The starting design was a helical minibinder of 65 residues, modelled against a DUF4864 domain-containing protein from Alphaproteobacteria.

Target sequence: MKHMFRWVAVGLLMGLCATTAGAQGDPAQATVKRVIQEQLSAFAQGDKTGAYSYAAPVIQQRFSNPDIFMQMVTSGYPALISPKIVDFKDYEIRGGRVEQDVMIIASDGSAWMAHYSLQQMEDGLWRISGCWLEKLPGGFV

Starting binder sequence: SLEELFALLEEAVAAGDDDRIEELAKQIKEAFQNASREEQEANQPRMLDMYADHVIPLIQKRKAQ

A model of the two together, with the target as the first chain:
């Protein structure tokens, strides 16, 4: 099973040709969005090691291995596990930091705003340094 | 308030009262989710400490029983 990863096609399209619209959007935001999407996918697949790999050192120091990290996620952040809807909202960029709001409809139908914080590591990779959930009033779908 | 609930949590931890720790952690989680954005942002580090130091150890202790 070694095919059907669509990330390469998207990355090639954005990286190879100058778009006729002039420029891509904010490259940092696009990368941060991908990191968040990949961690959410890892949660949904039960990929504890993959999900843990996207966490910044400040998180990994408090939750010292993937199993402990996932116990924290299932206890405090269950809305992030297999959400029905993930809708990226406003963001703010300040140097090597990004704040990204993501609207989530959880698997039970509840609505949340996830407030993500990400930091750029010295190697240029982005990692999630925080996420907290604001409960939204009812309406979903 | 979140500050009052965290103070009660510290008392329960000092007393070794596992049932009260569990109950307070649930109350803190609910209060946090309903707090203002400013209050949530200020208290997020304390939420992580609560899970790491108290909630996860309690879950692991009860699984071993």
């Amino acid at each position: 099973m070694k095919h059907m990863f669509r990330w390469v096609a998207v990355g090639l399209l954005m990286g190879l040709c100058a778009t006729t619209a002039g420029a891509q959007g904010d490259p940092a935001q696009a990368t941060v969005k991908r990191v968040i999407q990949e961690q959410l996918s890892a949660f949904a697949q039960g990929d504890k090691t993959g999900a843990y790999s996207y966490a910044a050192p400040v998180i990994q120091q408090r939750f010292s291995n993937p199993d402990i990290f996932m116990q924290m996620v299932t206890s405090g952040y269950p809305a992030l596990i297999s959400p029905k809807i993930v809708d990226f909202k406003d963001y703010e960029i300040r140097g090597g930091r990004v704040e990204q709001d993501v609207m989530i409809i959880a698997s039970d139908g509840s609505a949340w705003m996830a407030h993500y914080s990400l930091q750029q590591m010295e190697d240029g990779l982005w990692r999630i340094s925080g996420c907290w959930l604001e409960k939204l009033p009812g309406g979903f779908v | 308030s979140l500050e009052e609930l965290f103070a009660l949590l510290e008392e329960a931890v000092a007393a070794g009262d596992d049932d009260r720790i569990e109950e307070l952690a649930k109350q803190i989680k609910e209060a946090f989710q309903n707090a203002s954005r400013e209050e949530q942002e200020a208290n997020q580090p304390r939420m992580l400490d609560m899970y790491a130091d108290h909630v996860i150890p309690l879950i692991q202790k009860r699984k071993a029983q």

The binder's third helix supplied most of the interface. Its early turns lay on the target's strands around Trp132, while its later turns met target Arg62, the loop residue Phe63 and a helical stretch from Ile68 to Gly76. The binder's second helix added contacts through Lys29, Phe32 and Gln33. All structures and effects on binding were computed rather than measured.

The first variant, Leu48→Ala, shortened a third-helix side chain that rested on target Phe63. It ranked worse than the starting design and could not be placed reliably on the target. Alanine probably left too little nonpolar surface to cover the aromatic ring.

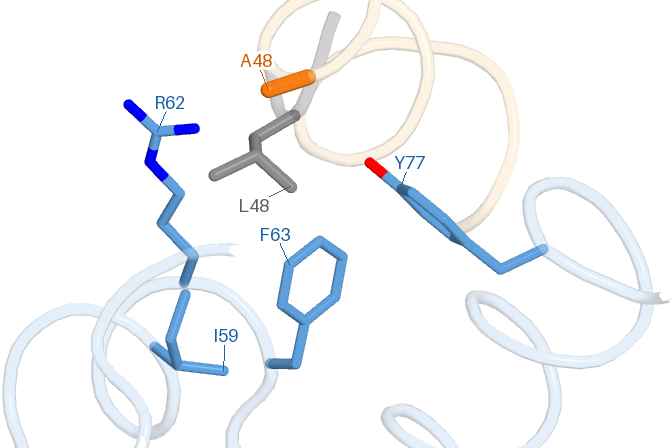
Leu48→Ala near target Arg62, Phe63 and Tyr77, with the old side chain in gray, the new one in orange and target residues in blue. Dashes in these pictures mark polar contacts in a single prediction; the text follows the consensus of the predictions, so the two can differ.

Arg37→Glu reversed the charge of a third-helix residue that formed a salt bridge with target Asp101. Computed binding went down. The model gave no dependable pose, but replacing an attractive pair with two acids was a likely cause.

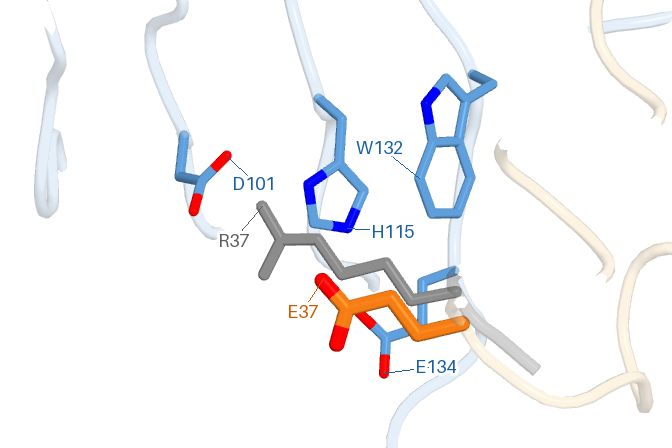
Arg37→Glu with target Asp101, His115 and Glu134.

Further along that helix, Ala52→Val enlarged a residue lying against target Arg62 and Phe63. This variant ranked far worse, leaving the starting design as the current lead. Its placement was uncertain; the branched valine may have crowded a spot where a methyl group let the helix approach closely.

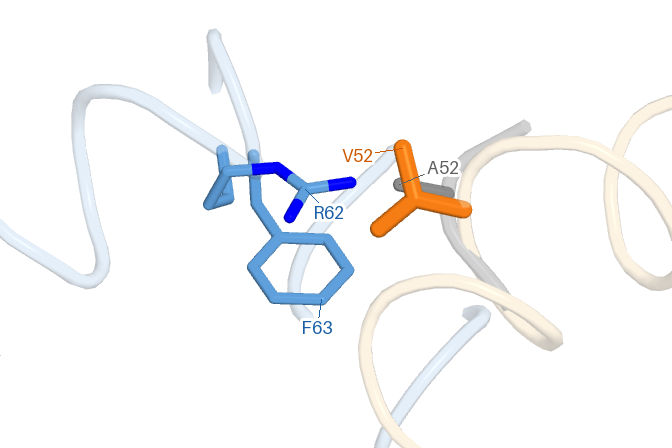
Ala52→Val beside target Arg62 and Phe63.

Gln44→Tyr put an aromatic ring at a third-helix position that touched target Trp132. Computed binding went up, and the variant became the current lead. Tyr44 lay across target Gly130, Cys131 and Trp132 and hydrogen-bonded to the Cys131 backbone, while binder Gln40 gained a hydrogen bond to Trp132. Tyrosine seemed to suit this strand because it could both cover the open surface over a glycine and engage a polar main-chain group.

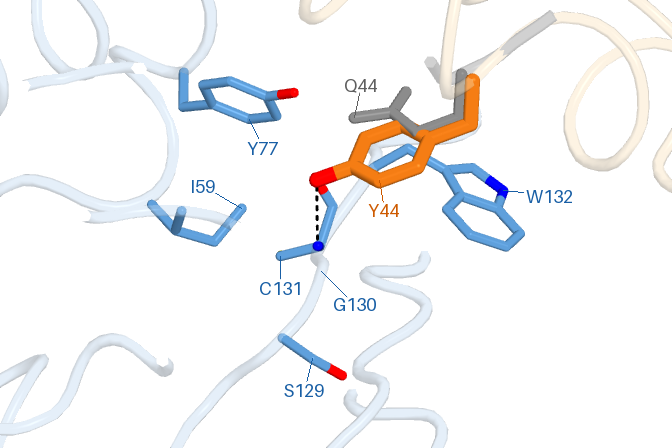
Gln44→Tyr with target Gly130, Cys131 and Trp132.

In the second helix, Lys29→Gln removed the charge from a residue that hydrogen-bonded to the backbone of target Ser75 and leaned on Gly76. The result ranked far below the current lead. Glutamine kept both contacts, although binder Gln60 lost its hydrogen bond to target Gln71. The local contacts did not explain so large a drop, which may have reflected a need for lysine's charge or reach.

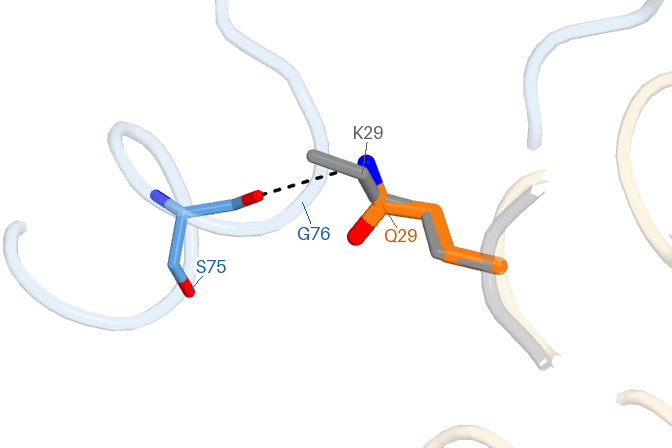
Lys29→Gln beside target Ser75 and Gly76.

Lys29→Glu replaced the same lysine, next to target Ser75 and Gly76, with an acid. Computed binding fell sharply. Glutamate only grazed those residues, and contacts were lost between binder Gln40 and target Glu134 and between binder Tyr51 and target Ser75. A carboxylate cannot donate a hydrogen bond to a backbone carbonyl, but since glutamine had also fared badly, the missing positive charge was a more plausible shared cause.

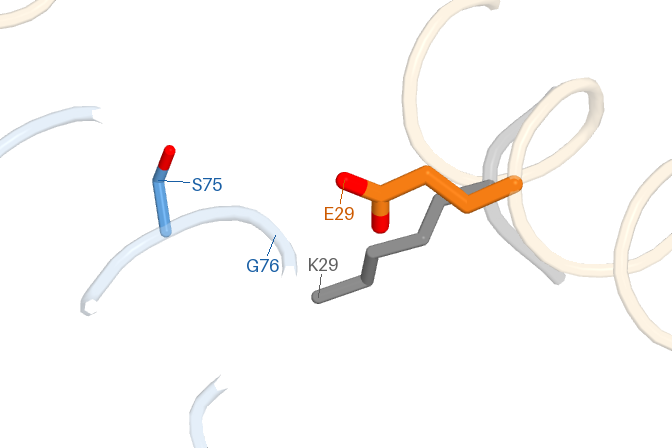
Lys29→Glu beside target Ser75 and Gly76.

Ile56→Val trimmed one carbon from a third-helix residue in contact with target Ile68, Gln71 and Met72. The variant ranked better and was carried forward, with Tyr44 retained. Valine kept those neighbours and also touched target Phe63, while binder Ile59 came to rest on target Gln71. The smaller hydrophobic side chain may have allowed the helix to settle closer.

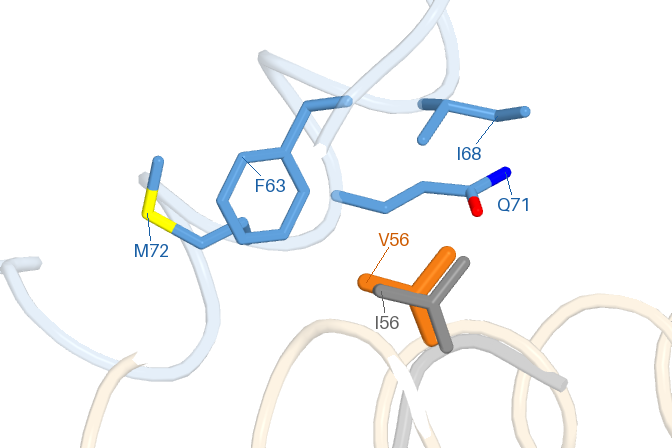
Ile56→Val among target Phe63, Ile68, Gln71 and Met72.

Gln40→Arg altered a third-helix residue that hydrogen-bonded to target Trp132 and lay against both it and Glu134. A large fall in computed binding followed. Arginine still touched Trp132 but made no hydrogen bond to it. Binder Arg37 lost its contacts with target Asp101 and His115, and binder Glu41 left Trp132, suggesting that a long cation one turn from Arg37 disturbed the whole cluster.

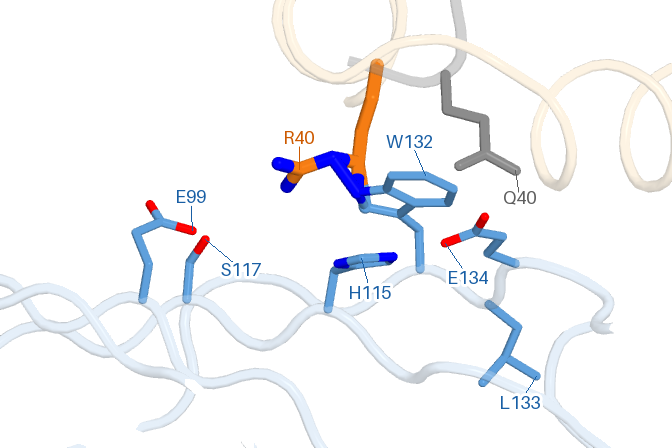
Gln40→Arg with target His115, Trp132 and Glu134.

Val56→Thr exchanged a methyl group for a hydroxyl where the binder met target Phe63, Ile68, Gln71 and Met72. It ranked far worse than the current lead. Threonine no longer reached Phe63, and binder Glu41 came close to the similarly charged target Glu99. Because valine and threonine are nearly the same shape, the likely cost was polarity within a largely hydrophobic patch.

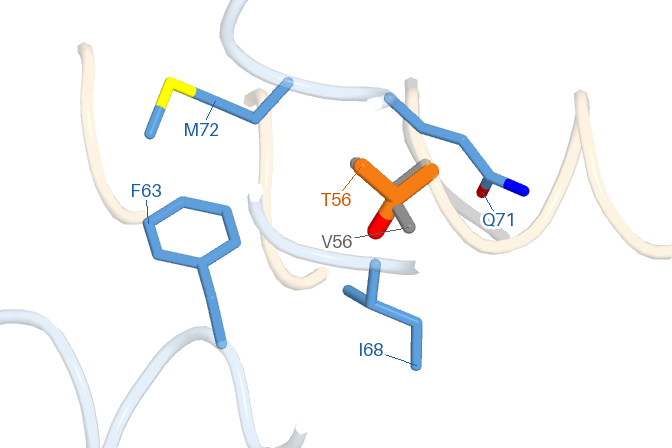
Val56→Thr among target Phe63, Ile68, Gln71 and Met72.

Tyr44→Asp substituted a short acid for the ring that spanned target Gly130 to Trp132 and bonded to the Cys131 backbone. Computed binding went down steeply. Only the Trp132 contact survived at this position, and binder Gln33, Arg37 and Gln40 lost polar links to target Lys135, Asp101 and Trp132, respectively. Aspartate, like the original glutamine, presumably lacked the broad surface needed to cover the strand, and its charge would have been costly to bury.

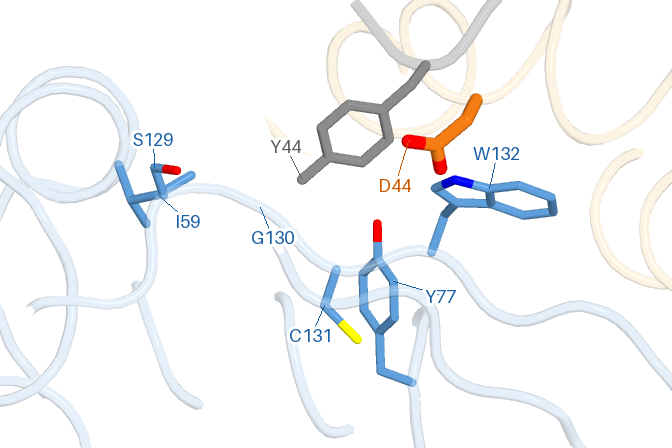
Tyr44→Asp with target Gly130, Cys131 and Trp132.

Near the end of the third helix, Gln60→Lys added a charge to a residue that by then only brushed target Ile68 and Gln71. The variant ranked much worse. Lysine settled against Gln71, while binder Ile59 lost its contact there. It may have displaced its neighbour, though this exchange hardly accounted for the size of the effect.

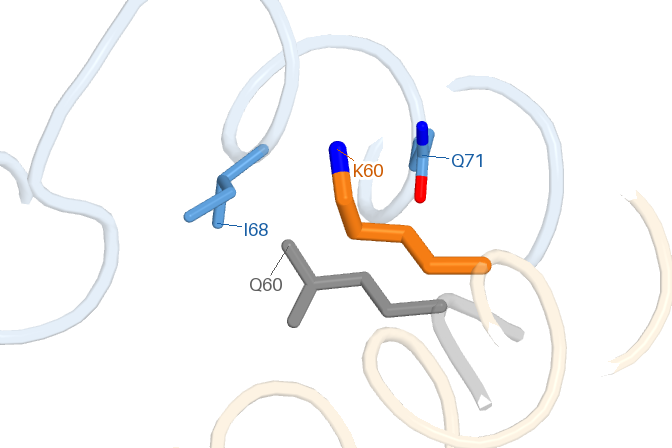
Gln60→Lys beside target Ile68 and Gln71.

Gln33→Asp changed a second-helix residue that touched target Trp112 and shared a backbone-to-backbone hydrogen bond with target Lys135. Computed binding rose, so Asp33 joined Tyr44 and Val56 in the current lead. Both contacts persisted, binder Gln40 gained a hydrogen bond to the backbone of target Leu133, and binder Lys29 moved its hydrogen bond from target Ser75 to the Gly76 backbone. A small shift in seating may have helped, as may attraction to Lys135, although no salt bridge to it appeared.

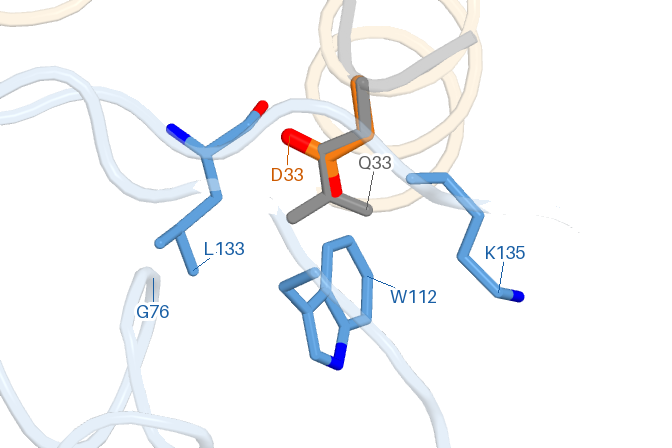
Gln33→Asp with target Trp112, Leu133 and Lys135.

Lys29→Phe placed an aromatic ring where lysine now bonded to the backbone of target Gly76 and lay against Gly76 and Tyr77. This variant ranked far worse, and no trustworthy arrangement of the complex emerged. Phenylalanine offered neither charge nor a side-chain hydrogen bond donor, consistent with the apparent preference for a flexible cation here.

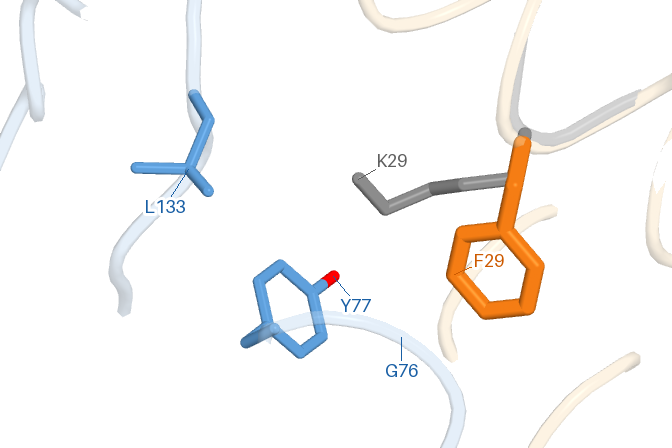
Lys29→Phe, overlaid on the earlier design's pose, with target Gly76, Tyr77 and Leu133.

Also in the second helix, Phe32→Val reduced a side chain that rested on target Trp132. Computed binding declined. Valine made no lasting contact with the target, and binder Gln40 lost its hydrogen bond to Trp132. The larger ring was probably needed to reach the tryptophan and steady the packing around it.

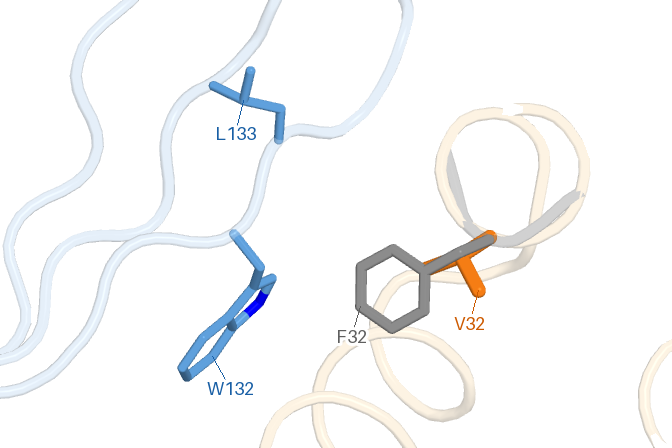
Phe32→Val near target Trp132 and Leu133.

Gln40→Arg was then made in the lead containing Asp33, where glutamine touched target Trp132 and hydrogen-bonded to both that residue and the Leu133 backbone. It ranked worse. Arginine stayed against Trp132 but formed neither bond, while binder Arg37 and Glu41 parted from target His115 and Trp132, respectively. In both backgrounds, the compact neutral amide seemed the better fit.

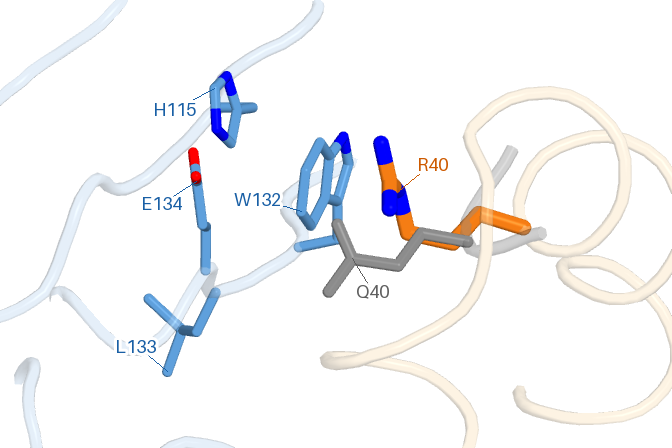
Gln40→Arg with target His115, Trp132 and Leu133.

Leu48→Asn introduced a polar side chain of similar size where leucine lay against target Arg62 and Phe63. Computed binding dropped greatly. Asparagine instead hydrogen-bonded to target Tyr77, while binder Lys29 and Asp33 lost their bonds to the target backbone and binder Phe32 left target Trp132. Together with the alanine variant, this suggested a need for hydrophobic bulk that a new hydrogen bond could not replace.

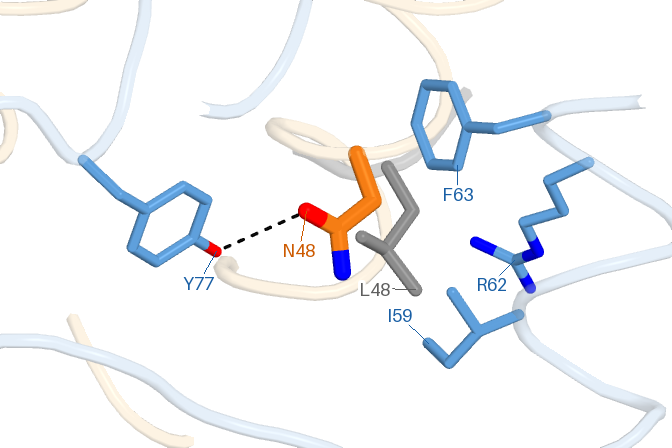
Leu48→Asn near target Arg62, Phe63 and Tyr77.

The best design overall combined Gln33→Asp, Gln44→Tyr and Ile56→Val. It ranked far better than the starting design, and its interface was predicted with confidence.

Final binder sequence: SLEELFALLEEAVAAGDDDRIEELAKQIKEAFDNASREEQEANYPRMLDMYADHVVPLIQKRKAQ

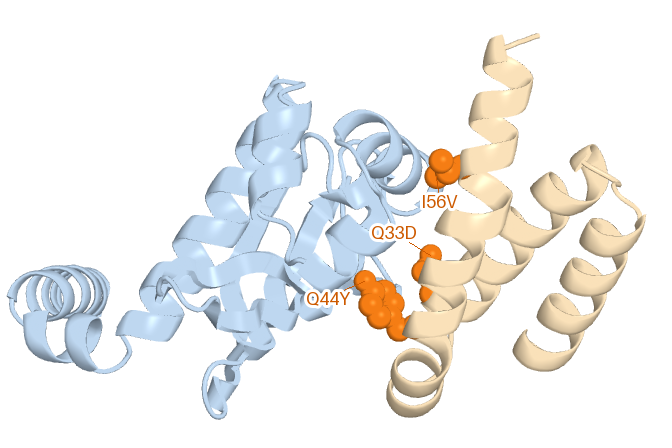
The final complex, with the target in pale blue, the binder in pale orange and the side chains of Asp33, Tyr44 and Val56 as orange spheres.

Taken together, the predictions favored a binder that engaged two regions of this target. On the strands around target Trp132, they favored tyrosine at binder position 44 for packing and a backbone hydrogen bond, an aromatic ring at 32, a hydrogen-bonding glutamine at 40, arginine over glutamate at 37 and aspartate over glutamine at 33. Around target Phe63 and Met72, they favored nonpolar binder side chains of closely matched size: leucine at 48, alanine at 52 and valine at 56. Between these regions, binder Lys29 was preferred to every replacement tried. The salt bridge from binder Asp49 to target Arg62 and the packing of binder Tyr51 were present in the final model but were never varied. The changes to avoid, by these predictions, were polar residues at 48 or 56, extra bulk at 52, smaller side chains at 32 or 48, an acid at 29, 37 or 44, and a long cation at 40 or 60.